Our starting design is a helical minibinder of 80 residues, which lays its first two helices against a helical face of a DUF2007 domain-containing protein from Pseudomonadota.

Here is the target: MRAVLKTTDPVVLDFAANLLSQEGIESVVFDAHASVMDGSMGFLPRRLMVLDGDFARADTLLRAAVPDAM

And here is the starting binder: SPEEEKEARKKLYKRIFKAFFNQFAKLLGEPEEKQKKHLKLLKKWVHSSPEKRETFKEFIEEQSSEEEEVKEKMKKVLEN

Every structure and binding outcome we discuss is computed, and none is measured.

On the binder's first helix, L12 and I16 rest against target A64, with I16 also reaching A65. Binder R15 and K18 meet target Q22, while binder A19, F20 and Q23 gather around target F15. On the second helix, K37, H38 and L41 cover target V11, binder K44 pairs with target D68, and binder W45 hydrogen-bonds to the target backbone at A64 and A65. Each variant is built on, and compared with, the best design so far, which we'll call the working design.

## L41Y and K44R

With L41Y and K44R together, predicted engagement of the target wanes. In the working design, L41 lies against target V11 and F15, and K44 forms a salt bridge with target D68. The variant has no reliable placement on the target. Tyrosine may be too bulky here, but we can't separate the two replacements, and neither is kept.

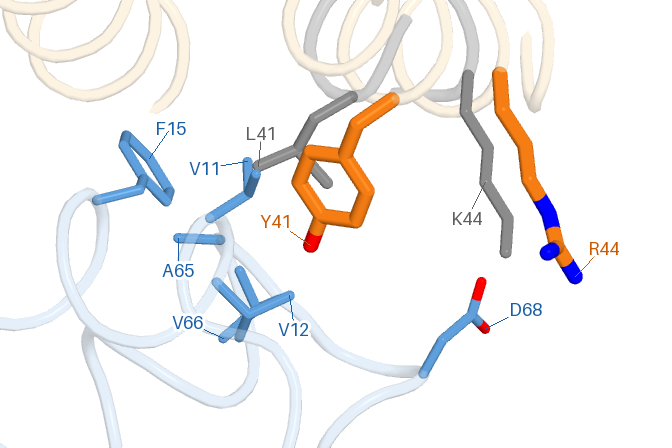
L41Y and K44R near target V11, F15 and D68, with old side chains in gray, new ones in orange and target residues in blue. Throughout, dashed lines are the polar contacts of just the one model drawn; the text goes by what most predictions agree on, which may be fewer bonds.

## R15G and K18R

For R15G with K18R, the computed call on binding is unfavorable. Binder R15 has a salt bridge to target E23 and a backbone hydrogen bond to target Q22, which binder K18 also touches. The variant's position is uncertain. Glycine removes a side chain and tends to loosen helices, a plausible cause that this pair doesn't isolate.

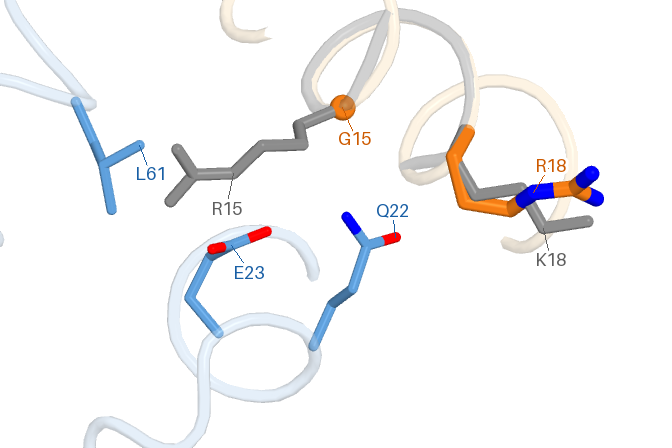
R15G and K18R, laid onto the earlier design's pose, beside target Q22, E23 and L61.

## L41I

L41I is likely detrimental to binding, relative to the working design. Isoleucine is as hydrophobic as leucine, yet the model no longer settles on a complex. Branching closer to the backbone may fit the helix, or the surface of target V11 and F15, less well. Leucine stays.

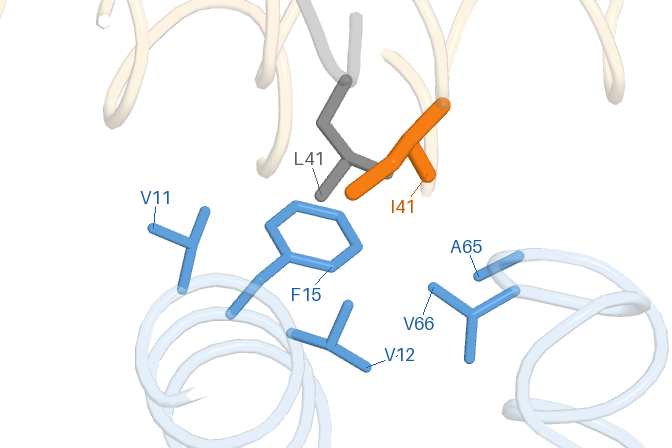
L41I beside target V11, V12 and F15.

## R15E

Modelled engagement weakens with R15E. A negative side chain replaces the positive one that pairs with target E23, so repulsion is a reasonable inference, although we have no trustworthy bound structure in which to check it.

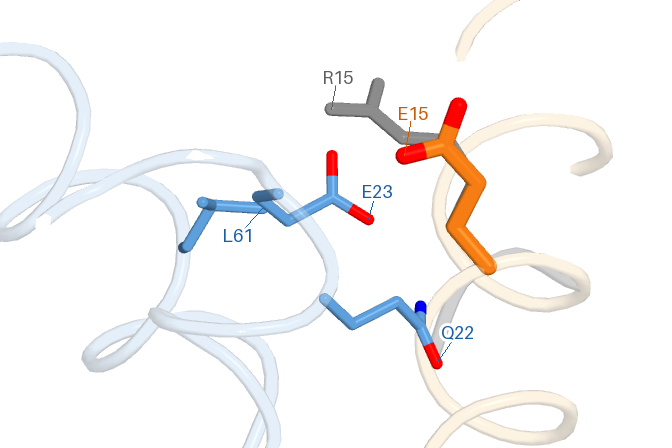
R15E, superimposed on the earlier design's pose, near target Q22 and E23.

## K18L and A19E

We evaluate K18L with A19E, and the prediction is unfavorable. Binder K18 leans on target Q22, while binder A19 nestles against target F15 and L19. The variant can't be placed with confidence. A charged glutamate would seem ill suited to that hydrophobic patch, though either replacement could be responsible.

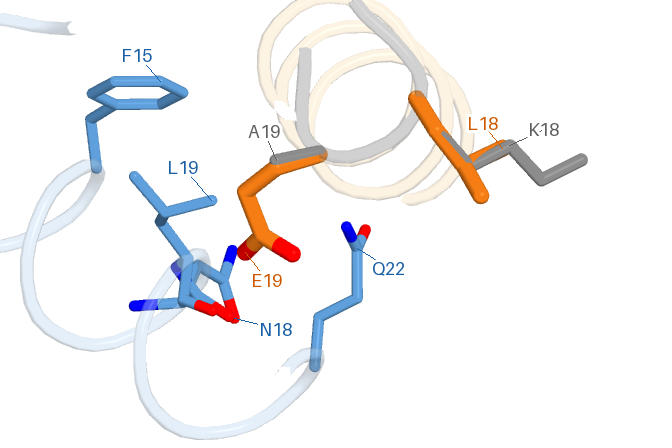
A19E and K18L, laid onto the earlier design's pose, with target F15, N18, L19 and Q22.

## H38D

H38D is expected to harm binding. The histidine sits against target V11, and with aspartate no dependable arrangement emerges. A short, charged side chain probably covers valine poorly, and the nearby target D14 may repel it.

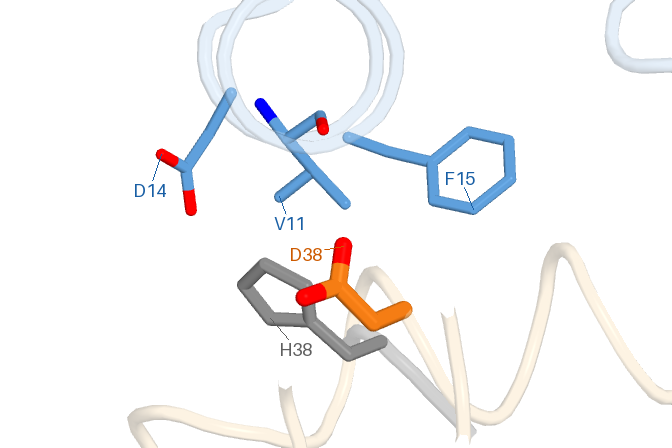
H38D, overlaid on the earlier design's pose, near target V11, D14 and F15.

## F20M

With F20M, predicted engagement falls off. Binder F20 meets target F15, one aromatic ring against another, whereas the methionine variant finds no convincing position. Methionine is hydrophobic but flexible, so the flat, rigid ring may be what matters.

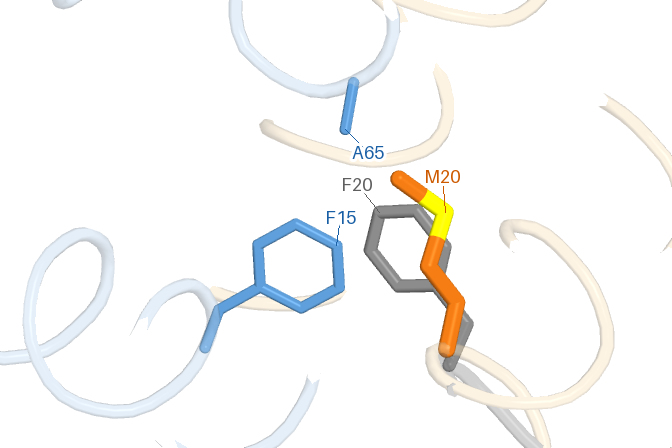
F20M beside target F15 and A65.

## L41G

The computed verdict on L41G is unfavorable. Glycine leaves no side chain to cover target V11 and F15, and the complex becomes uncertain. Since tyrosine, isoleucine and glycine all appear in poorer variants, this position seems to prefer leucine's particular size and shape. We are still working from the starting sequence.

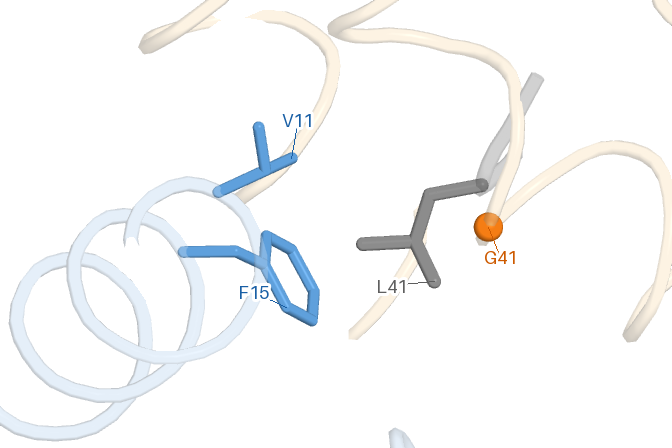
L41G, laid onto the earlier design's pose, with target V11 and F15.

## R15I

R15I is predicted to be strongly beneficial for binding. The backbone hydrogen bond to target Q22 survives, and the salt bridge with target E23 gives way to packing against that same residue. Glutamate has a nonpolar stem, which isoleucine may cover in a way that neither glycine nor another glutamate would. So a salt bridge isn't necessarily the best use of a position. This variant becomes the working design.

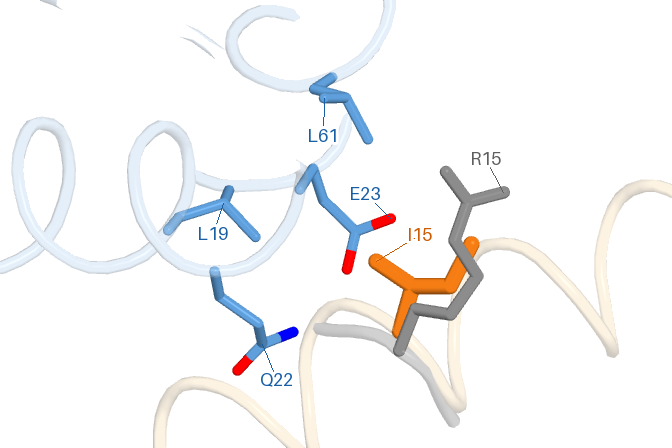
R15I among target L19, Q22, E23 and L61.

## K75L

Modelled engagement intensifies with K75L. This position is on the binder's fourth helix, where neither lysine nor leucine makes a steady contact with the target, so the contacts don't explain the gain. We carry K75L forward alongside R15I.

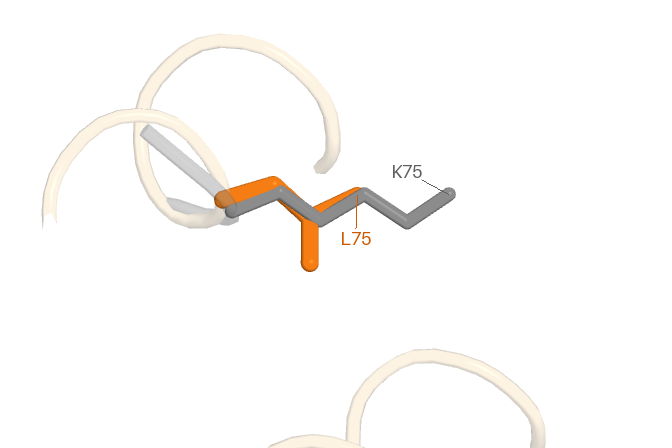
K75L, with no target residue close enough to be drawn.

## A19H

For A19H, the predicted effect on binding is strongly unfavorable. In the working design, this alanine fits against target F15 and L19, with backbone hydrogen bonds to target N18 and Q22. Histidine leaves the binder without a reliable placement. Taken with the earlier glutamate variant, this suggests there is little room beyond a methyl group.

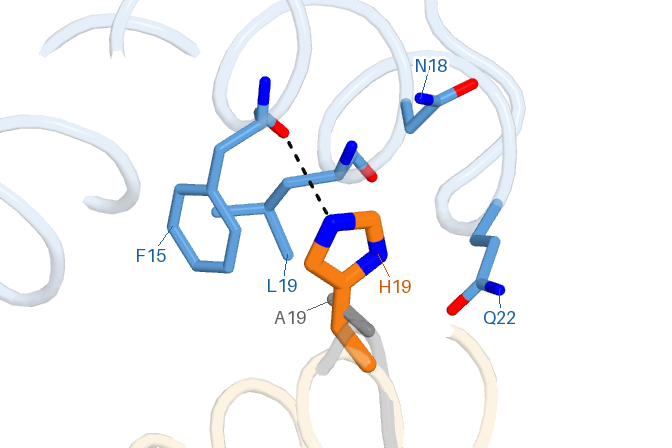
A19H beside target F15, N18, L19 and Q22.

## K26R

K26R is likely neutral for binding. Lysine, on the first helix, only grazes target N18, and arginine does the same. Exchanging positive side chains at the rim seems to matter little, and the working design keeps K26.

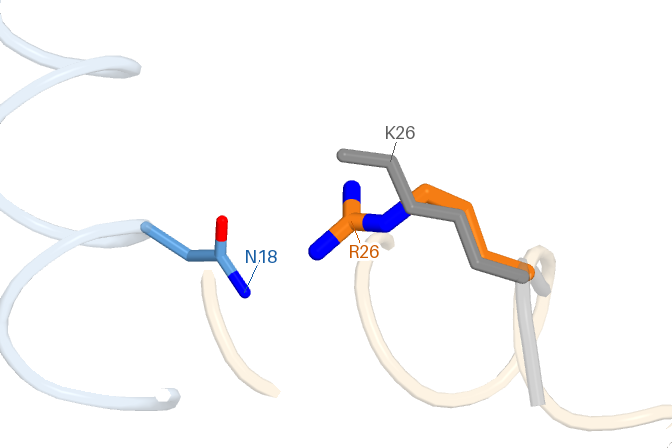
K26R near target N18.

## I15F

Predicted engagement drops sharply with I15F. Isoleucine lies against target E23 and makes the backbone hydrogen bond to target Q22; with phenylalanine, the model can't place the binder securely. Hydrophobicity alone is apparently not enough, and the ring may be too large. We keep I15.

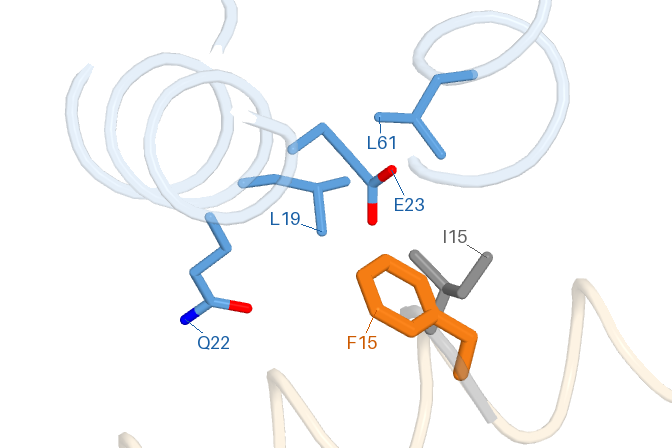
I15F among target L19, Q22, E23 and L61.

## K18Q

On K18Q, the computed call is strongly unfavorable. Glutamine still rests against target Q22, as lysine does, but farther along the helix binder Q23 loses its contact with target F15. The helix may shift, or the positive charge may matter on this acidic target. The local contact alone doesn't explain so large a loss.

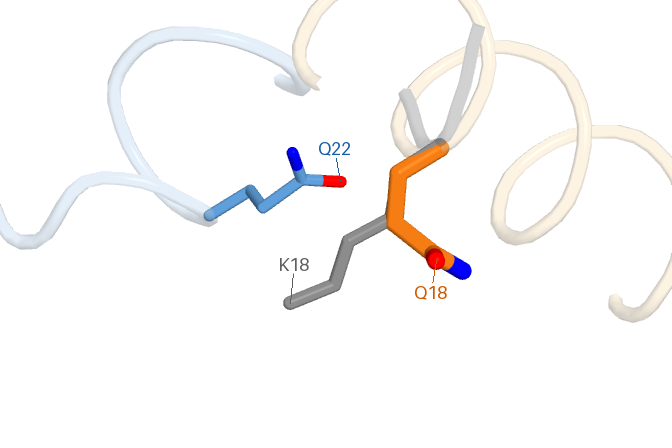
K18Q beside target Q22.

## L12N and Q23M

Together, L12N and Q23M are expected to be highly detrimental to binding. Asparagine loses the leucine's contact with target A64. Methionine still touches target F15 but gives up the glutamine's hydrogen bond to target D14, while binder H38 switches from resting against D14 to hydrogen-bonding with it. Either loss could account for the result, and we keep neither replacement.

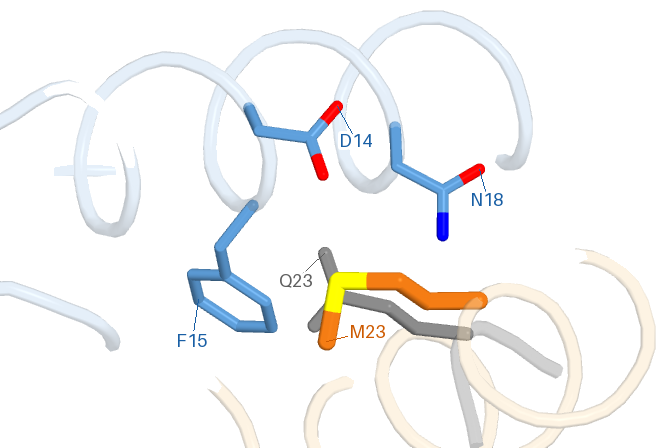
Q23M with target D14, F15 and N18.

## K18R and K37A

With K18R and K37A, predicted engagement strengthens. Arginine retains the contact with target Q22, and alanine the contact with target V11. Elsewhere, binder N22 loses a hydrogen bond to target Q22, and binder H38 loses contact with target D14, so the contacts offer no clear reason for the gain. We carry both forward without crediting either alone. K18R's presence here does hint that glycine was the trouble in its earlier pairing with R15G.

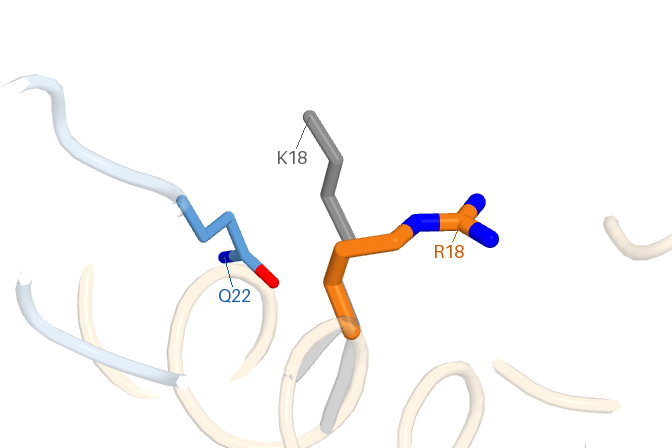
K18R beside target Q22.

## What this target wants

The best design overall carries R15I, K18R, K37A and K75L. It is predicted to bind far better than the starting design, with a confidently modelled interface.

Here is its sequence: SPEEEKEARKKLYKIIFRAFFNQFAKLLGEPEEKQKAHLKLLKKWVHSSPEKRETFKEFIEEQSSEEEEVKEKMLKVLEN

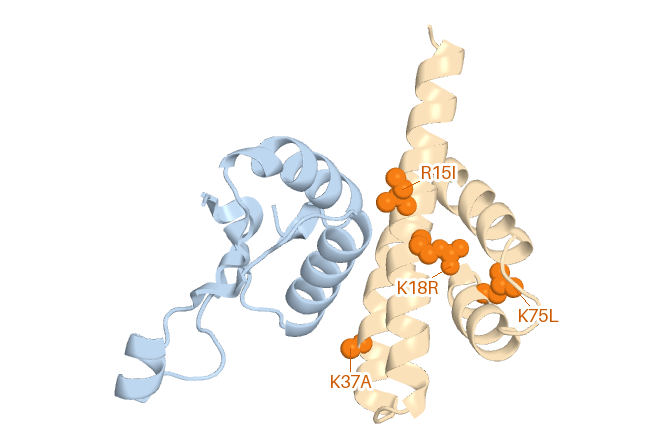
The whole final complex, with the target in pale blue, the binder in pale orange and the side chains of R15I, K18R, K37A and K75L as orange spheres.

The predictions favor a closely fitted hydrophobic center around target F15. The binder supplies a small alanine at 19, an aromatic ring at 20 and a leucine at 41, which in the final model also meets target V12. Beside target Q22 and E23, they favor isoleucine at binder position 15 and a long, positive side chain at 18. Alanine appears sufficient at binder position 37, over target V11, and leucine is favored at 75, away from the interface.

Around target A64 and A65, the model retains the binder's hydrophobic L12, I16 and W45, with binder K44 paired to target D68. Binder Q23 ends up against target N18. None of these is varied alone, so their requirements are less certain.

What the predictions discourage is enlarging binder position 19, putting glycine, an acid or an aromatic ring at 15, dropping the charge at 18, or placing aspartate at 38. At 20 and 41, even mild hydrophobic replacements fare worse, so this target seems to want the shape matched as well as the chemistry.